Designing a minibinder against a universal stress family protein

The target is a universal stress family protein from an unclassified Phascolarctobacterium. The site in question combines a helix face, a neighboring hydrophobic strand and the loops around them.

Target sequence: MKKIFVAIDGSEHAWKALDYAAELAKGMKCSLFVYTALKPSDSGALLAMYDMDDPMLATEVSGLDDLGDKLLAQAKERIGGSVEAEYEYQVGYPPEMILSAAEKSGAGMIVMGSRGLSGIKELLLGSVSNHIVHYAKVPVVIVK

Starting minibinder, 63 residues: MTPEERKKMYKEQMKAILKVSKKLGIPSTFFFLALGYEPDENTYYDPEHGKPAAKLDPDTELN

Co-folded model of the target and the binder:
Amino acid sequence: MKKIFVAIDGSEHAWKALDYAAELAKGMKCSLFVYTALKPSDSGALLAMYDMDDPMLATEVSGLDDLGDKLLAQAKERIGGSVEAEYEYQVGYPPEMILSAAEKSGAGMIVMGSRGLSGIKELLLGSVSNHIVHYAKVPVVIVK
Amino acid sequence: MTPEERKKMYKEQMKAILKVSKKLGIPSTFFFLALGYEPDENTYYDPEHGKPAAKLDPDTELN
Repeated sequence: MKKIFVAIDGSEHAWKALDYAAELAKGMKCSLFVYTALKPSDSGALLAMYDMDDPMLATEVSGLDDLGDKLLAQAKERIGGSVEAEYEYQVGYPPEMILSAAEKSGAGMIVMGSRGLSGIKELLLGSVSNHIVHYAKVPVVIVK
Repeated sequence: MTPEERKKMYKEQMKAILKVSKKLGIPSTFFFLALGYEPDENTYYDPEHGKPAAKLDPDTELN
């Protein structure tokens, strides 16, 4: 295995998953692929689906690009040079974009955060992580 | 990859995951479908308790 894929969304769970993935990549002597999928608003998705040339769509795309750049810059700062890493964002529906990006990256493992484990030791998955666990073709590590 | 090589690979990955979980004090769950288990019945390992909080993949056991 040469690459670990980690999905982030700016949540505290995602930042823990990033730290976890970086340590795992160091221990396994592989590189890291840091990815974020940015979900457009419902109105932005409708404008894009109907191929509407609307200034609101251009504004939304610019805002998502800014968010993507910011999230990846924060990820770069958090990891520093501790592990070899690539960084990418894309706009789209997160579960499908993450699966597609992970497959295209050639990663042998996906790491991502979960929605909270309660103090009763049960694993609760968010909708995105639950989808990834069901459909991923490589091992998935869910980080609390 | 043969099934035996895949099983060995997953055991090595599980060992690495346990080390990281212990080092960072962060619980994690390892899921893989390569051996036909159901995602809803996945097991996980909680390193804060020194053993799995639920059953791991049937072909992989860690203490």

The binder's first helix lies against target Y20, E23, L24 and M28, while its first strand makes backbone hydrogen bonds with target V140 and I142. All structures and binding effects here are computed, not measured. Each mutant is built from and compared with the parent sequence, meaning the best design so far. Substitutions are always in the binder, and target residues are labeled as such.

The first mutant combines F31I, L33Y and D40L, and the predicted change in binding is a decrease. In the parent sequence, strand residue F31 rests against target L123, V133 and I142, while the loop residues L33 and D40 make little or no contact. The mutant cannot be placed reliably on the target. Losing the aromatic ring is a plausible cause, though it is not isolated.

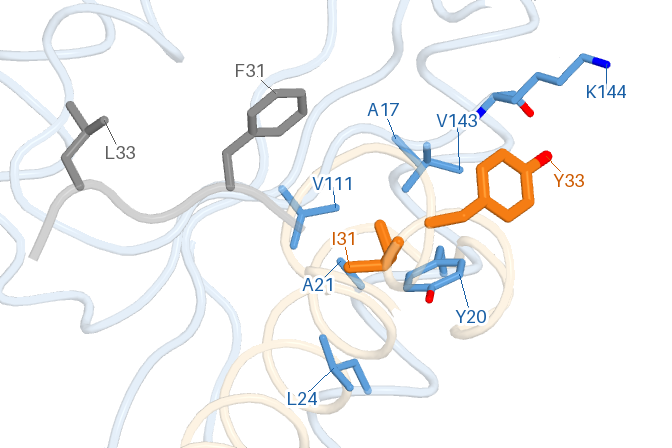
F31I and L33Y overlaid on the parent pose near target Y20, L24 and V143, with old side chains gray, new ones orange and target residues blue. Each close-up shows one of several predicted models, with close polar atoms joined by dashes; the discussion ignores those that don't recur across predictions.

With V20K and L24I, modelled binding drops. Both original helix residues lie against target Y20 and E23, and binder V20 also reaches target L24. No dependable complex emerges, but a charge and a differently branched side chain may fit this largely nonpolar contact poorly.

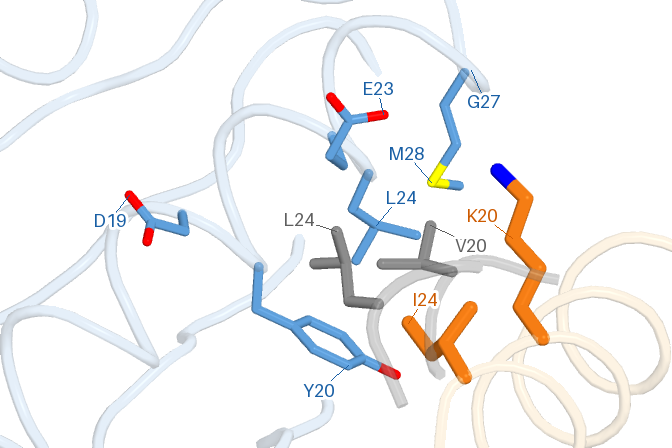
V20K and L24I overlaid on the parent pose beside target Y20, E23 and L24.

Predicted binding with S28A and F32E improves, and both are carried forward. On the strand, A28 gives up serine's hydrogen bond to target Y20 but still touches that residue and adds target V143, suggesting that a small nonpolar group suits the spot. E32 meets target P139 as phenylalanine did, while binder Y10 loses its contact there. Neither substitution can take sole credit.

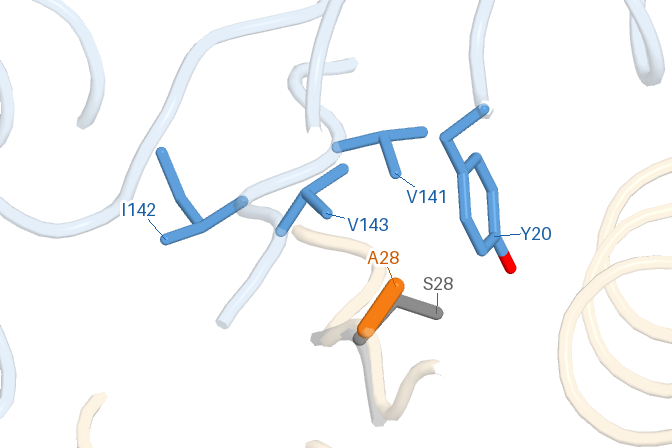
S28A among target Y20, V141, I142 and V143.

If R6T and F30S are built in, the binder is expected to be a far looser partner. Helix residue R6 has no lasting contact, whereas strand residue F30 covers target P139 and V141. The mutant's position is uncertain, but trading that hydrophobic cover for a small polar group seems the likelier cause.

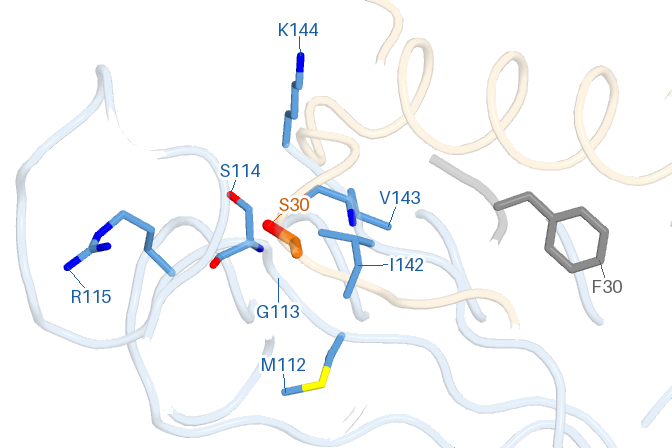
F30S overlaid on the parent pose near target M112, I142 and V143.

For the S21F mutant, computed binding strength shrinks sharply. Helix residue S21 hydrogen bonds to target Y20. Phenylalanine cannot make that bond and probably crowds the tyrosine, although there is no trustworthy bound structure to confirm it.

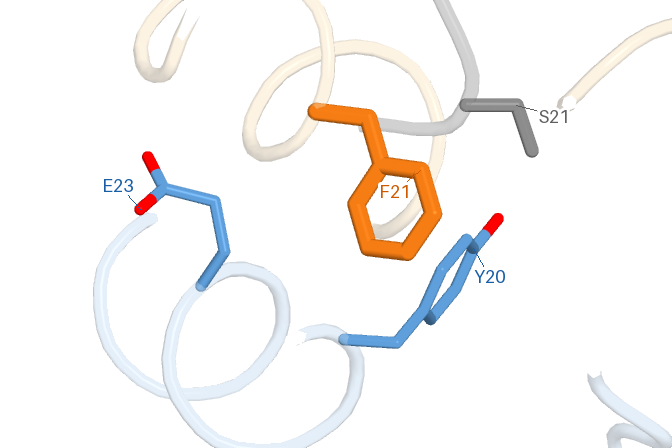
S21F overlaid on the parent pose beside target Y20 and E23.

Q13M, S21V and E32F together bring a predicted decrease in binding. In the parent sequence, helix residue Q13 leans on target M109, S21 bonds to target Y20, and E32 meets target P139. The new contacts are unresolved. Valine lacks serine's hydroxyl, as phenylalanine did, but either companion substitution could also contribute.

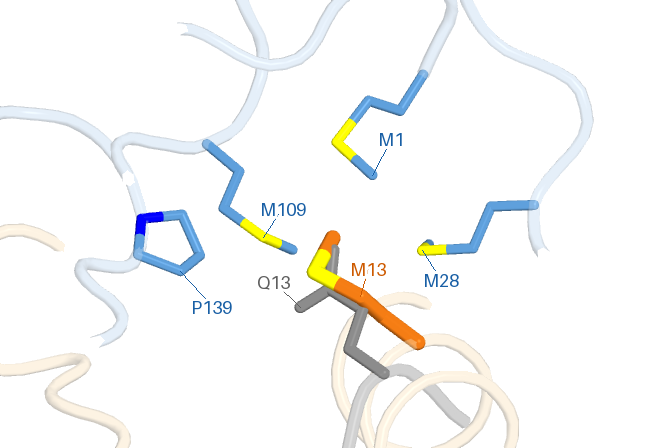
Q13M with target M1, M28, M109 and P139.

With Y44W, modelled binding holds about steady, and the parent sequence stays. Y44, on the second strand, touches target K144. The binder shifts in the mutant and tryptophan finds no stable partner, so that contact appears dispensable.

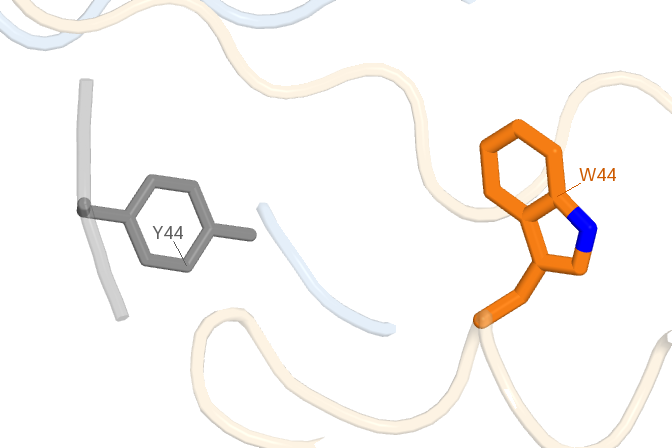
Y44W, with the earlier binder overlaid on the new pose.

Predicted binding with T29Y improves greatly, making this the parent sequence. Strand position 29 keeps its backbone hydrogen bond to target I142 and now also lies against target K144, whose long aliphatic stem can suit an aromatic ring. The binder also resettles: L33 gains target K137 and V138, H49 hydrogen bonds to target N130, and A28 leaves target V143. The benefit may come from both the ring and this repositioning.

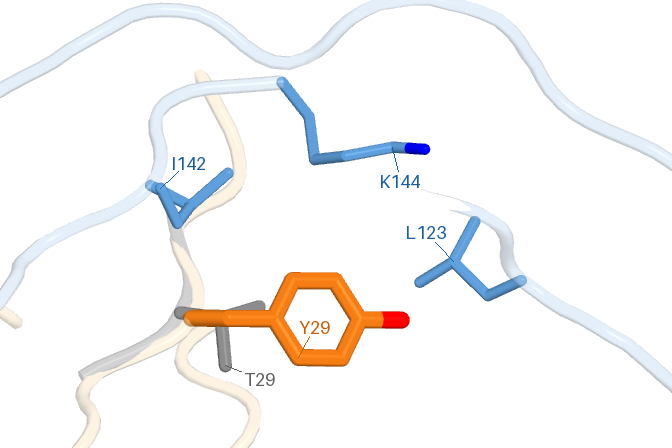
T29Y with target L123, I142 and K144.

Introducing P27W is expected to make the binder a looser partner. Both residues at this loop position touch target K144 and share a backbone hydrogen bond with it, so the contacts do not explain the loss. Proline's rigidity may help set up the adjoining strand.

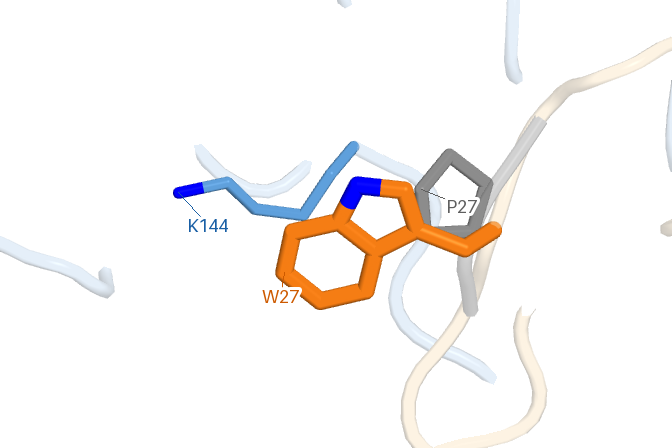
P27W beside target K144.

For E32F alone, computed binding strength shrinks greatly. E32 only grazes target P139 at this stage, and restoring phenylalanine leaves no convincing bound arrangement. So faint a contact does not account for so large an effect.

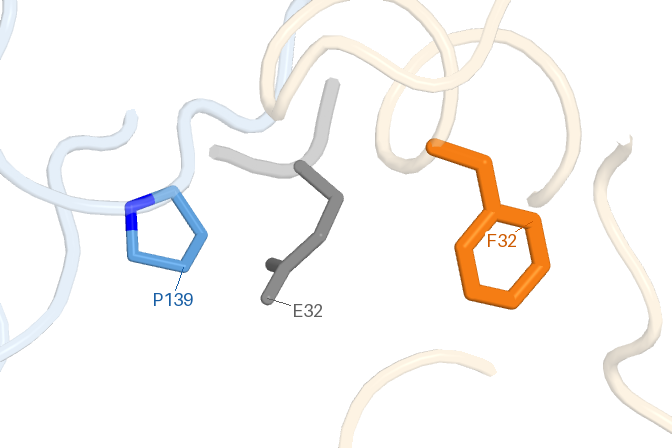
E32F overlaid on the parent pose beside target P139.

K23A, A28K, Y29R and F31Y produce a large predicted decrease in binding. They remove helix residue K23's salt bridge to target E23, put a long charged side chain where A28 meets target Y20, take the ring away from target K144, and add a hydroxyl near target V133 and I142. With no reliable structure for the mutant, these effects cannot be separated.

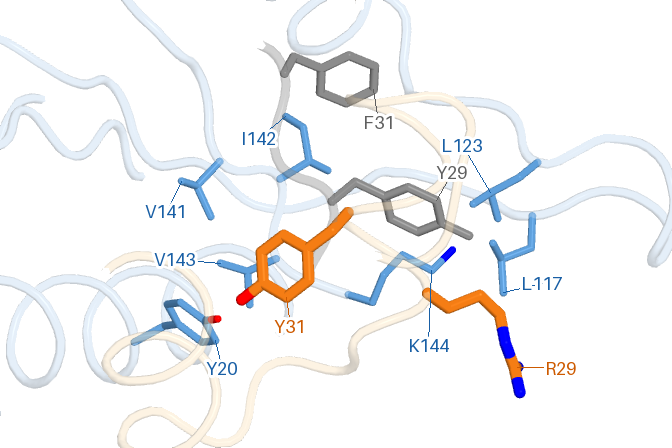
F31Y and Y29R overlaid on the parent pose near target L123, I142 and K144.

With Y29T, E32F and H49T, modelled binding drops steeply. Y29's ring against target K144 is gone, as is the loop histidine that bonds to target N130 and touches target V133 and H134. The new geometry is uncertain, but T29 and F32 have each fared much worse in single comparisons, so H49T need not be responsible.

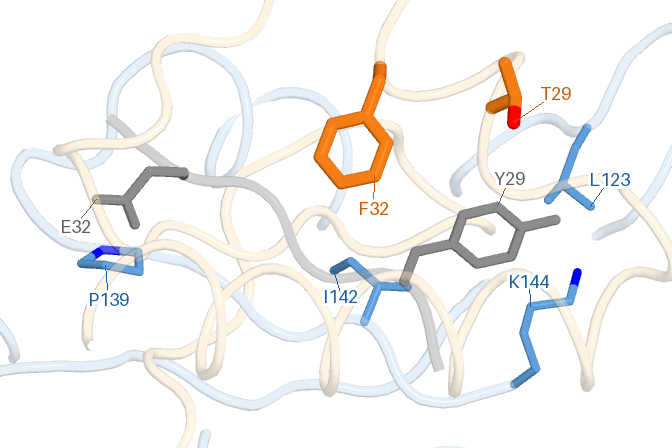
Y29T and E32F overlaid on the parent pose near target P139, I142 and K144.

Predicted binding with F31Y, L33E, H49T and K55Y improves, and all four join the parent sequence. Y31 keeps its contacts with target V133 and I142 and its backbone bond to target V140, and now packs against that valine too. E33 lets go of target K137 and V138, T49 retains only target V133, and Y55 on the third strand just brushes target K144.

Elsewhere, binder K51 exchanges hydrogen bonds to the target backbone for packing against target V133 and H134, and F30 loses target V141. A snugger aromatic fit at position 31 may help, but the gain belongs to the group.

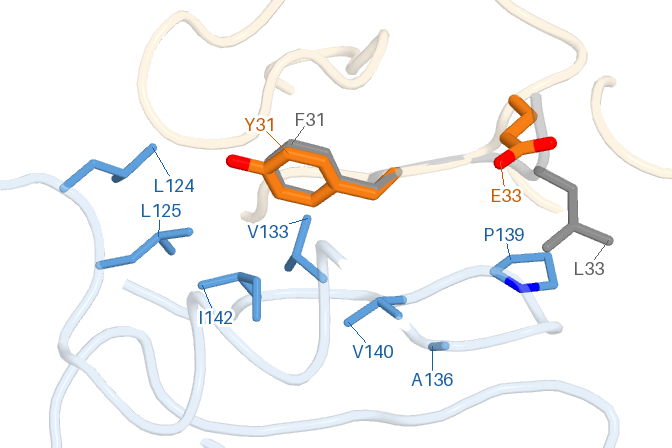
F31Y and L33E among target V133, A136, P139, V140 and I142.

If A34N is added, the target is expected to find the binder a looser partner. Neither residue at this loop position makes a persistent target contact, so the interface offers no direct explanation.

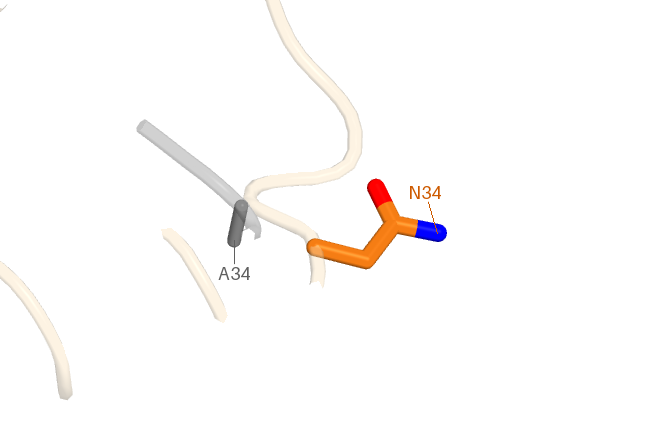
A close view of A34N in the binder.

For the mutant with I17W, Y29W and K51Y, computed binding strength falls a long way. Helix residue I17 nestles among target Y20, L24 and V141, Y29 lies against target L124 and K144, and third-strand K51 meets target V133 and H134. Every replacement is bulkier, so crowding is a reasonable guess, though the mutant cannot be positioned with confidence.

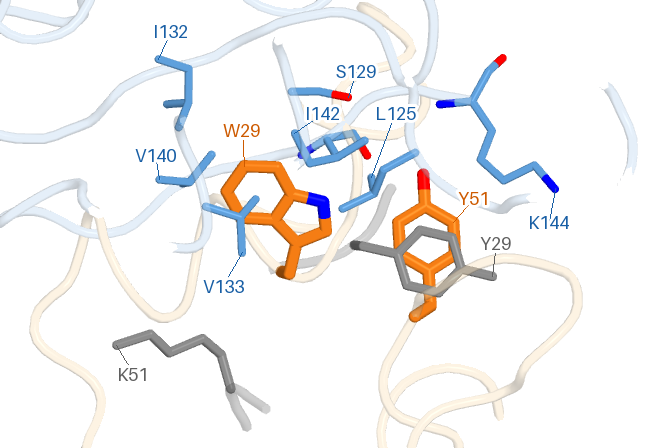
Y29W and K51Y overlaid on the parent pose near target L125, V133, I142 and K144.

E32F, L35D and P52I give a predicted increase in binding and are kept. F32 settles against target P139, which glutamate only skimmed. Binder Y10 regains target P139, F30 regains target V141, and T49 adds a backbone hydrogen bond to target H134, while Y31 loses its packing against target V140. Loop position 35 and strand position 52 have no steady contact before or after. Since E32F alone was harmful earlier, these companions or the intervening substitutions may change how the ring is accommodated.

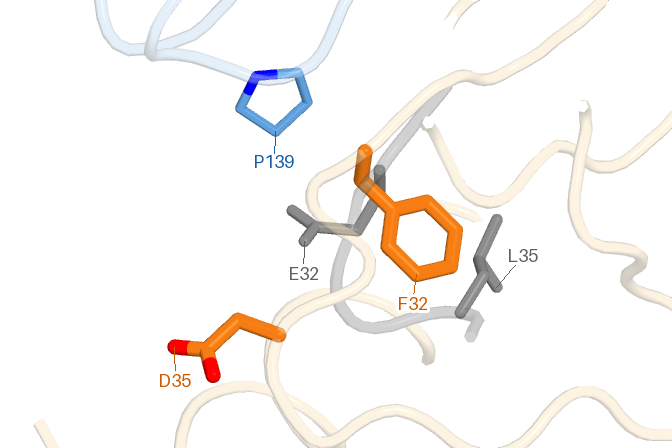
E32F and L35D with target P139.

This mutant is the best design overall, with predicted binding far better than at the start. It carries S28A, T29Y, F31Y, L33E, L35D, H49T, P52I and K55Y, with position 32 back at its original phenylalanine.

Final sequence: MTPEERKKMYKEQMKAILKVSKKLGIPAYFYFEADGYEPDENTYYDPETGKIAAYLDPDTELN

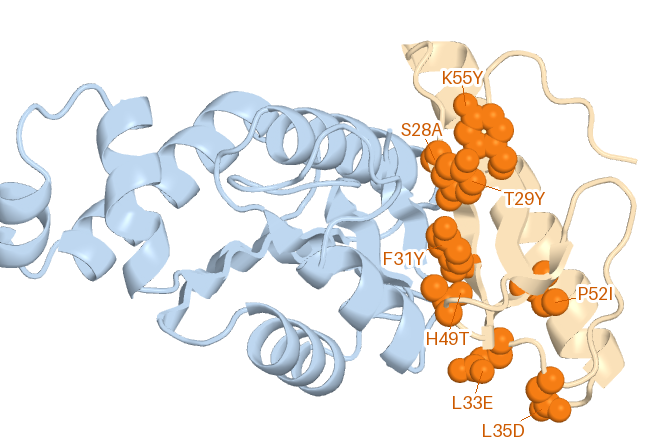
The final complex, with the target pale blue, the binder pale orange and side chains that differ from the start as orange spheres.

The predictions favor a binder whose backbone pairs with target V140, I142 and K144 and carries aromatic side chains along that stretch. Tyrosine at 29, against target L124 and K144, has the clearest support. F30 covers target P139 and V141, and phenylalanine or tyrosine at 31 meets target V133 and I142, with T49 and K51 extending the interface to target H134. Around target Y20, the favored designs keep aliphatic residues at binder positions 17, 20 and 24, a hydrogen-bonding serine at 21 and a small residue at 28, while K23 pairs with target E23.

The predictions argue against a bulky ring at 21, tryptophan in place of P27 and asparagine at 34. More tentatively, because these came in combinations, they disfavor removing the rings at 30 or 31, putting lysine at 20 or 28, and putting tryptophan at 17 or 29. Position 32 depends on context, so phenylalanine there is best judged together with the rest of the sequence.